The binder covers a surface built mostly of loops on a YbhB/YbcL family Raf kinase inhibitor-like protein, where acidic, basic and nonpolar patches lie close together. The binder itself is a helical miniprotein of 63 residues.

Target sequence: MPETANDFIIYSKVIVNGGKIPAKYTCDGEDISPQLSWSGAPAGTVSYALIVDDPDAPGKEFTHWVVYNLPADMVELEEGMAAFEIIKKGGSQGKNDLGMQGYGGPCPPKGKPHRYRFRIYALDTKLDLPSGVTKNNVMSLMKRHILAEAGIVGLYKRV

Starting binder: RLSEAVRERRARRYKALYEAALSDEDNLSGPEGDRVVEAYAGYLADPDGDDPARDVFAEVFQI

Backbone model:
Amino acid sequence: MPETANDFIIYSKVIVNGGKIPAKYTCDGEDISPQLSWSGAPAGTVSYALIVDDPDAPGKEFTHWVVYNLPADMVELEEGMAAFEIIKKGGSQGKNDLGMQGYGGPCPPKGKPHRYRFRIYALDTKLDLPSGVTKNNVMSLMKRHILAEAGIVGLYKRV
Amino acid sequence: RLSEAVRERRARRYKALYEAALSDEDNLSGPEGDRVVEAYAGYLADPDGDDPARDVFAEVFQI
């Protein structure tokens, strides 16, 4: 496999890019994080950050999940990954816009789908941040350290 | 009957949204604030019920 043919990508067993997010991962179901996998990280990757947000929320983007300092050899987050399990693997979770550490699932108004962006960043450093920081704290520190970025978009409409 | 884990996640979500609605930054006044307060009270009275609070919170917060 040619090295230059491999792009940094993120994908999920349960969400196809541009496809529907199953209710299991939303306020209408179990409200747990979906499974995510990634591959093709550039040489020099030291850590990953993962951010999930909704650009269709009123006013400004609404952040659903902030994860950082995932180890360079990690290629997957399992479904329903708890804060404790992320810490065991060396990562940290920040505060979402509900003010909670961890994942909070989609909960849009009935009838109008929202887009939920699952974005992963390959970084050339670990971020010297405590747990519980915001998306903006993470984005500010990682800005000059991003080697690659990948994302998928899931759609969710409540009926 | 909800599993304990689902019930705990739902409780945390609704408490966080209720507190956000009452905060200085997200203070909702008037009819939407009244709806959130009433929905949260209803949820607390019957946390394993049909959960009508979910629709109210979704309409108010749209996340």

All structures and binding effects here come from computation, not experiment. Each step mutates the binder and is compared with the incumbent, the best design so far.

Q: Binder D55, in helix 3, forms salt bridges with target K110 and R158, while E38 has no steady contact. What do E38S and D55E do?

A: The variant ranks far lower, with no reliable pose. Glutamate keeps the charge, but its extra length may misalign the salt bridges. E38S could also contribute.

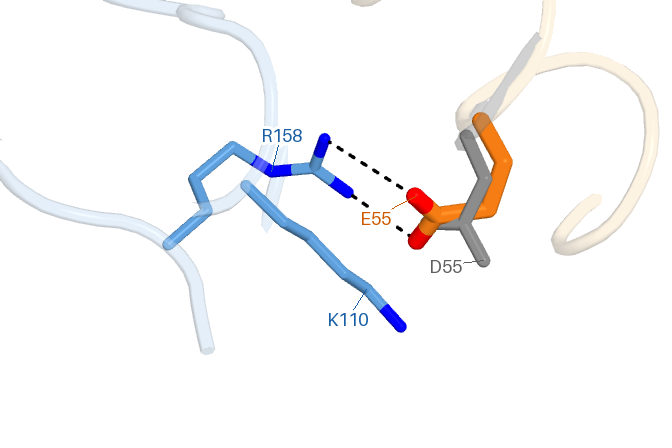
D55E beside target K110 and R158, with the old side chain gray, the new one orange and target residues blue. Throughout, dashed lines are the polar contacts of just the one model drawn; the text follows the consensus of the predictions, so the two can differ.

Q: Binder R13 pairs with target D31 and hydrogen-bonds to the G105 backbone. A58 rests on target C107 and R158, and I63 meets target F62, H64, C107 and Y116. What follows from R13N, A58E and I63L?

A: Predicted affinity is much lower, and the binder cannot be placed confidently. Asparagine cannot form the salt bridge and glutamate may crowd alanine's spot, but no single cause is isolated.

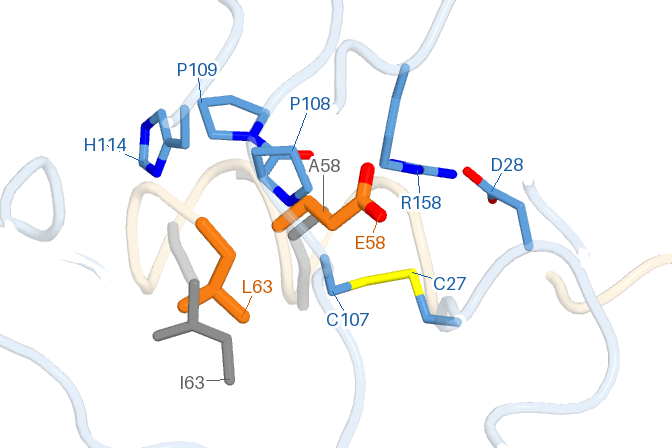
I63L and A58E, laid onto the earlier pose, near target C107, P109 and R158.

Q: Binder L2 has no steady partner, and R12, in helix 1, lies against target M100. How do L2F and R12A fare?

A: They are predicted to be beneficial and are carried forward. A12 still touches target M100, suggesting that this contact needs no long side chain. Binder R10 gains a hydrogen bond to the target G29 backbone, and R13 now touches target C27.

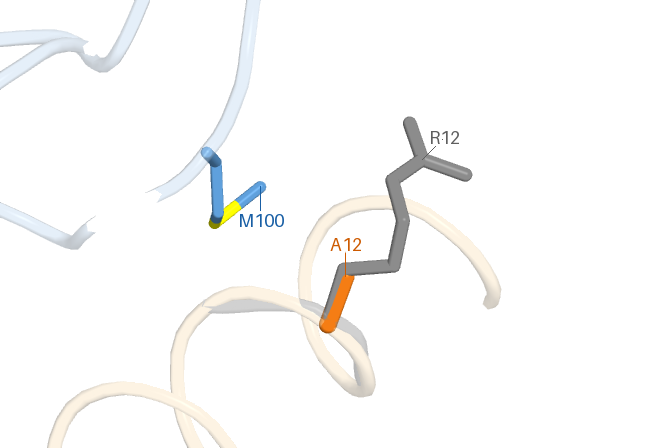
R12A beside target M100.

Q: Binder V6 touches target E30, R9 bonds to that residue's backbone and touches target I32, and F61 grazes target P58. What about V6L, R9H and F61L?

A: The design ranks much lower and its placement is uncertain. Histidine may be too short to replace arginine's hydrogen bond, though the other mutations remain suspects.

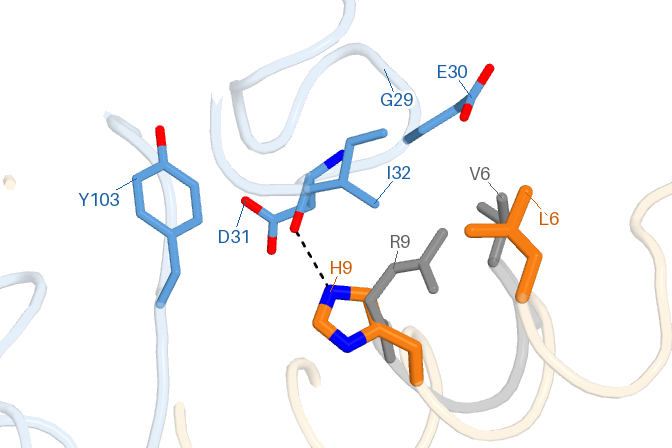
R9H and V6L near target E30, D31 and I32.

Q: Along binder helix 1, V6, A16 and L17 touch target E30, M100 and L98, respectively. What comes of V6T, A16E and L17F?

A: The modelled interaction gets much weaker. All three keep their partners and E16 also reaches target L98, but binder R13 loses target C27. A charge or a bulky ring may sit poorly on this nonpolar patch.

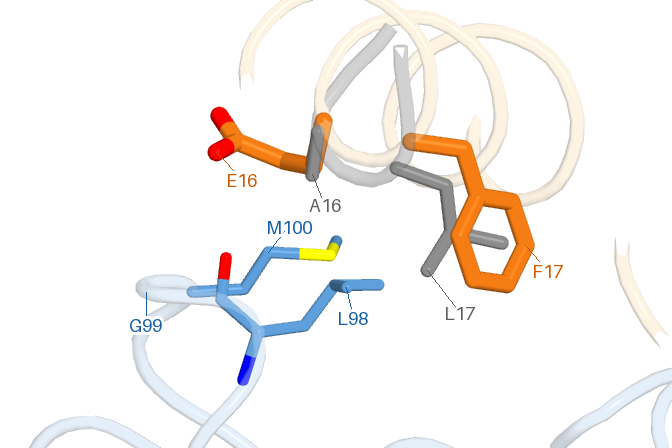
A16E and L17F beside target L98, G99 and M100.

Q: Binder R10 hydrogen-bonds to the backbone of target C27 and G29, whereas E8 has no regular partner. What is the effect of E8R and R10H?

A: The pair ranks far below the incumbent, without a dependable pose. There are no new contacts to read, so the cause stays open.

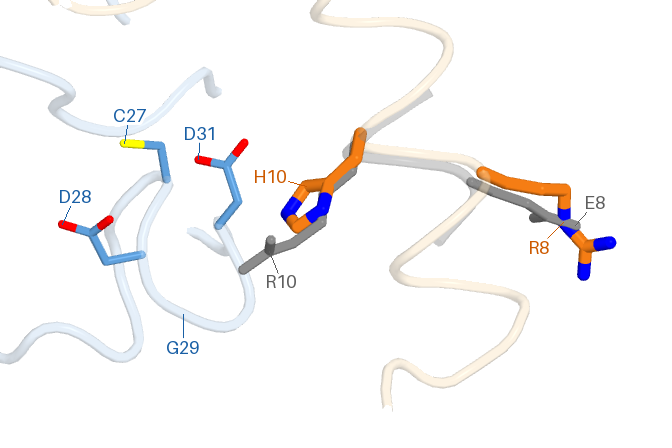
R10H and E8R, laid onto the earlier pose, near target C27, D28 and G29.

Q: With binder R10 on that same backbone and A16 against target M100, how do R10E and A16D turn out?

A: They are predicted to be strongly deleterious, and no convincing complex emerges. Glutamate cannot donate the hydrogen bonds and may be repelled by target D28 and D31, while aspartate would bring charge to a nonpolar patch.

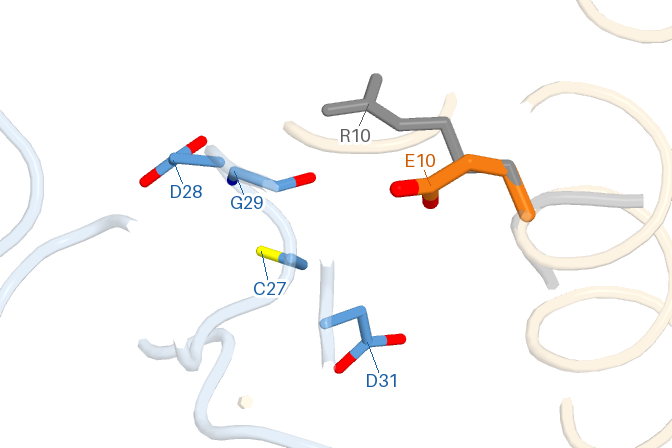
R10E, laid onto the earlier pose, near target C27, D28, G29 and D31.

Q: Binder V6 leans on target E30, and A20, further along helix 1, has no lasting contact. What happens with V6T and A20L?

A: Predicted affinity is higher, and both mutations join the incumbent. T6 keeps target E30, L20 brushes target D97, and binder I63 gains target L98. Threonine offers valine's shape with more polarity, and leucine may extend the packing; either could help.

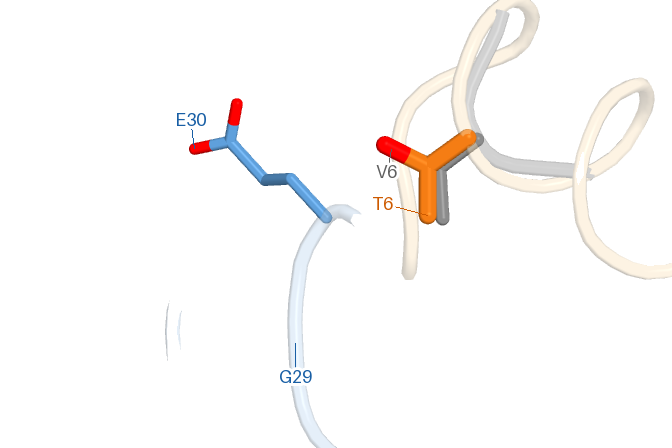
V6T beside target G29 and E30.

Q: Binder F2 now touches target G29, R13 engages target C27, D31, L98 and G105, and D55 bridges target K110 and R158. What do F2L, R13Y and D55E bring?

A: The variant ranks far lower, and its pose is unresolved. Tyrosine cannot replace arginine's charge, and D55E again appears in a large drop, so disturbed salt bridges are a plausible cause.

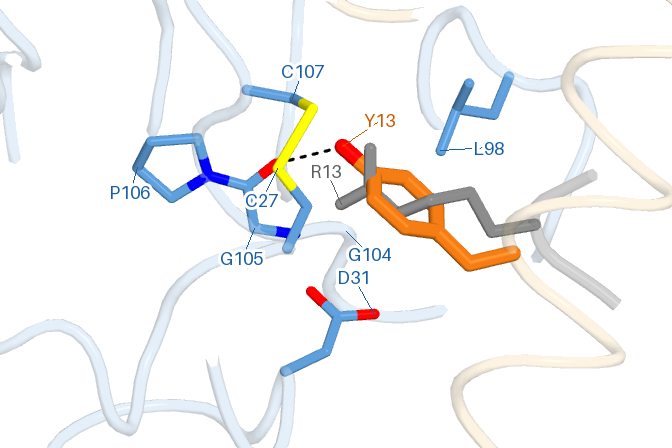
R13Y near target C27, D31, L98 and G105.

Q: Binder A16 sits on target L98 and M100, while G42 and P52 lack steady contacts. How do A16S, G42A and P52R compare?

A: The set is predicted to be neutral and is not kept. S16 hydrogen-bonds to the target L98 backbone and still touches M100, but binder R13 loses target C27. Serine seems small enough to fit.

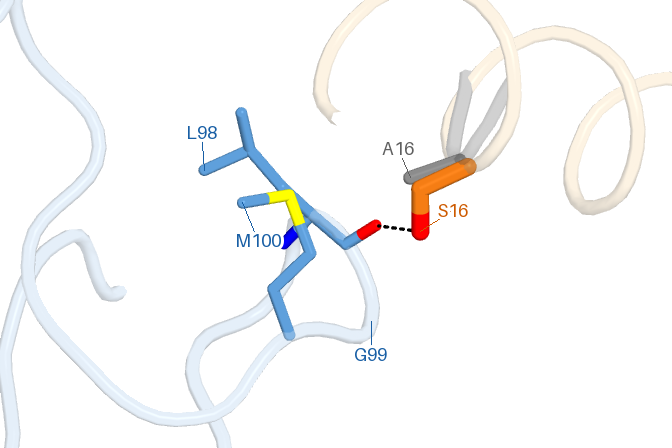
A16S beside target L98, G99 and M100.

Q: Neither binder A41, in helix 2, nor P52, in helix 3, holds a target contact. What results from A41E and P52R?

A: Predicted affinity is about the same, so the incumbent stays. Neither new side chain finds a partner, which probably explains it, although binder R13 again loses target C27.

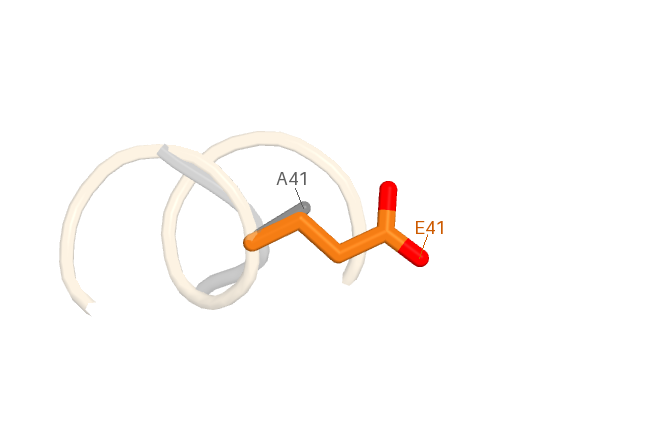
A41E, with no target residue close enough to draw.

Q: Binder A58 lies against target C107 and R158, and Q62, near the chain's end, against target P58 and P109. How do A58V and Q62H perform?

A: They are predicted to be highly deleterious, leaving no trustworthy pose. Branched valine may not fit where alanine does, or histidine may suit the prolines less well than flexible glutamine.

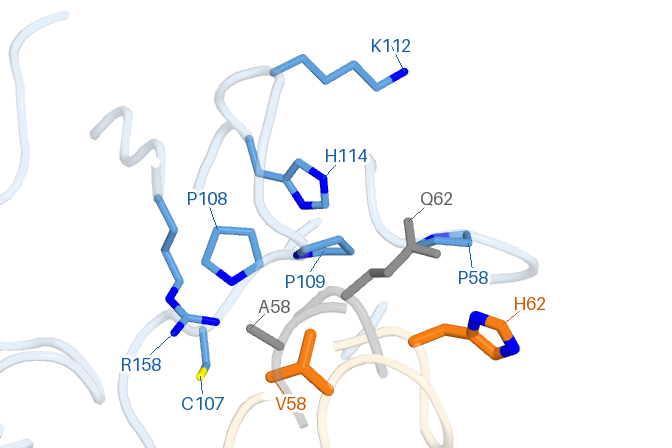
Q62H and A58V near target P58, C107, P109 and R158.

Q: Binder R54 touches target C27 and pairs with D28, close to the like-charged R158. Binder F61 skims target P58, and Q62 meets P58 and P109. What of R54H, F61I and Q62F?

A: The modelled interaction gets far weaker. H54 hydrogen-bonds to target R158 but gives up the salt bridge, and I61 loses contact. The new ring at binder position 62 adds target A57 and F62, yet binder A58 loses both partners and A16 loses target L98. These losses appear to outweigh the gains.

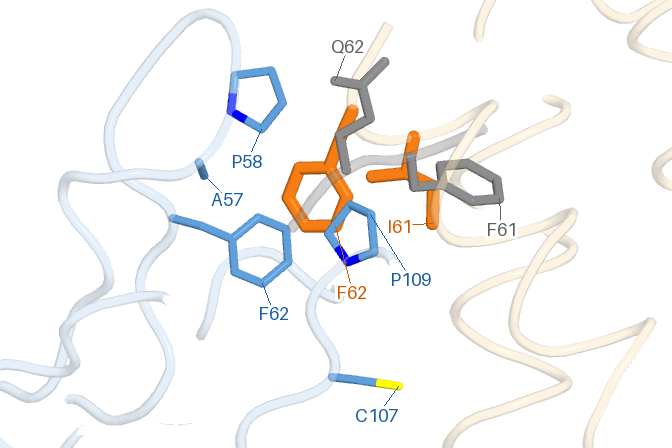
Q62F and F61I near target A57, P58, F62 and P109, with the old binder laid onto the new pose.

Q: Binder R10 bonds to the target C27 backbone, A16 touches target L98 and M100, and A41 has no partner. Where do R10H, A16S and A41E lead?

A: This design ranks higher and becomes the incumbent. H10 and S16 hydrogen-bond to the backbone of target G29 and L98, respectively, and binder L20 settles onto L98. E41 stays unpaired. Each mutation has appeared before without a gain, so the combination or the background probably matters.

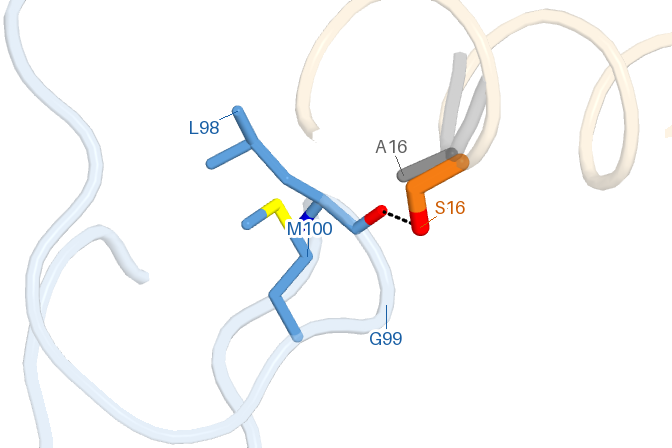
A16S next to target L98, G99 and M100.

Q: Binder E8, in helix 1, and D50, in helix 3, make no steady target contacts. What do E8R and D50P do?

A: The ranking is essentially unchanged, and neither is adopted. Both positions stay off the interface, which may be why even a charge reversal and a proline are tolerated.

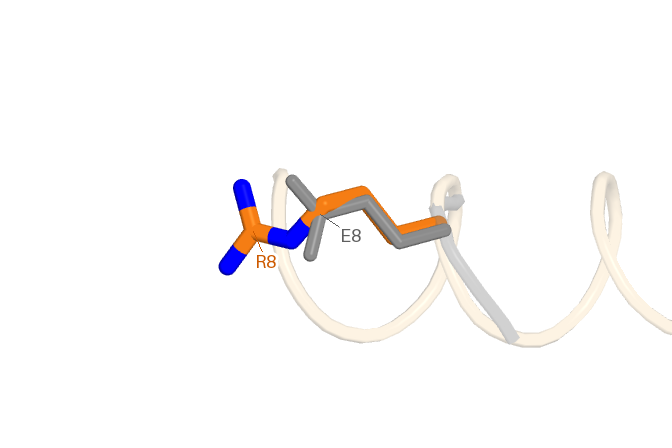
E8R, with no target residue near enough to show.

Q: Binder S16 bonds to the target L98 backbone and touches M100, while D26 and E41 have no target partners. What follows from S16A, D26F and E41R?

A: The modelled interaction holds about level, and the incumbent remains. A16 touches target L98 and M100, binder L20 loses L98, and F26 and R41 find no partner. Serine's hydrogen bond seems dispensable.

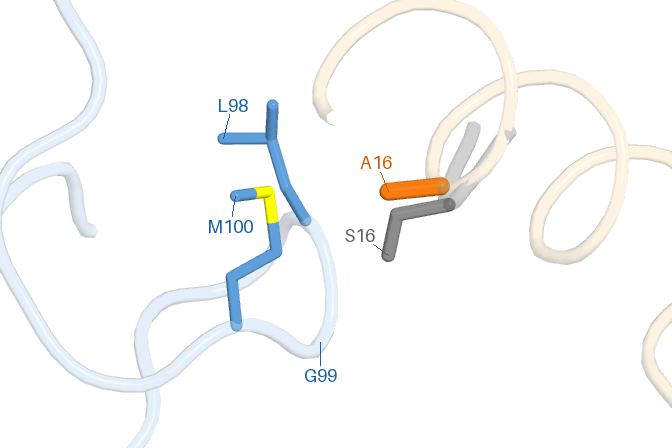
S16A beside target L98, G99 and M100.

Q: Binder D24 and D26, in the loop after helix 1, and G33, in helix 2, all lack steady contacts. How do D24G, D26F and G33L fare?

A: Predicted affinity is higher, and all three are kept. F26 now lies against target F62, while G24 and L33 make no steady contact. D26F found no partner in the previous step, so glycine may let the loop bring the two rings together, though this is not isolated.

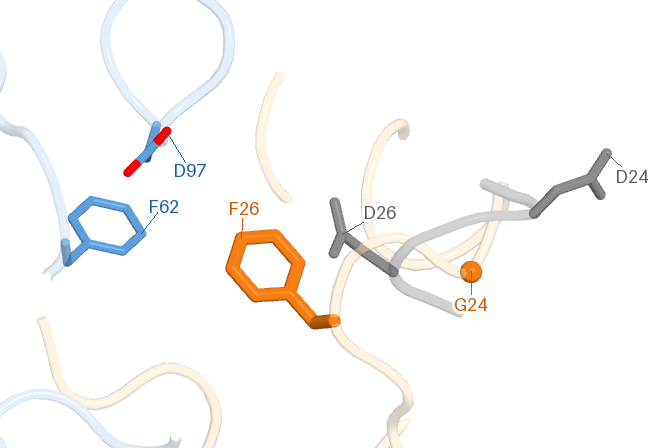
D26F and D24G near target F62 and D97.

That design is the overall best. It ranks far above the start, has a confidently predicted interface, and carries L2F, V6T, R10H, R12A, A16S, A20L, D24G, D26F, G33L and A41E.

Final binder: RFSEATRERHAARYKSLYELALSGEFNLSGPELDRVVEAYEGYLADPDGDDPARDVFAEVFQI

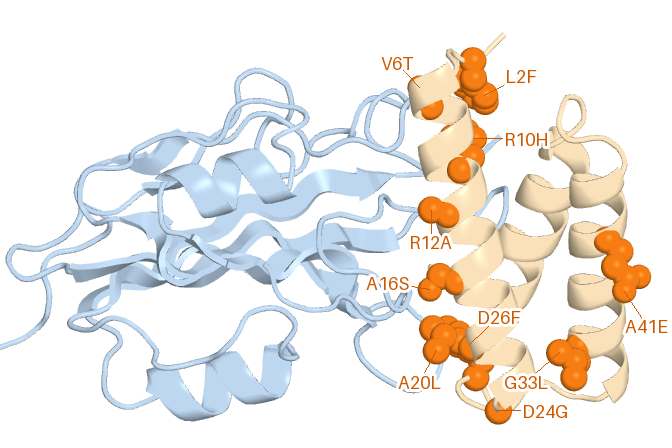
The final complex, with the target pale blue, the binder pale orange and side chains that differ from the start as orange spheres.

Because mutations come in groups, advice on single positions is inference. The predictions favor complementary charges: binder R13 for target D31, R54 for target D28, and D55 for target K110 and R158. They also favor donors to the target backbone, with binder R9 reaching E30 and H10 reaching G29.

Over target L98 and M100, the preferred pattern is alanine or serine at binder position 16 and leucines at 17 and 20. A ring at binder position 26 can cover target F62. At the binder's far end, small A58 fits against target C107 and R158, Q62 lies on the target prolines, and I63 combines nonpolar packing with backbone hydrogen bonds.

The predictions disfavor designs with acids at binder positions 10 or 16, larger side chains at 58, or replacements for the salt-bridging residues, even one as mild as aspartate to glutamate.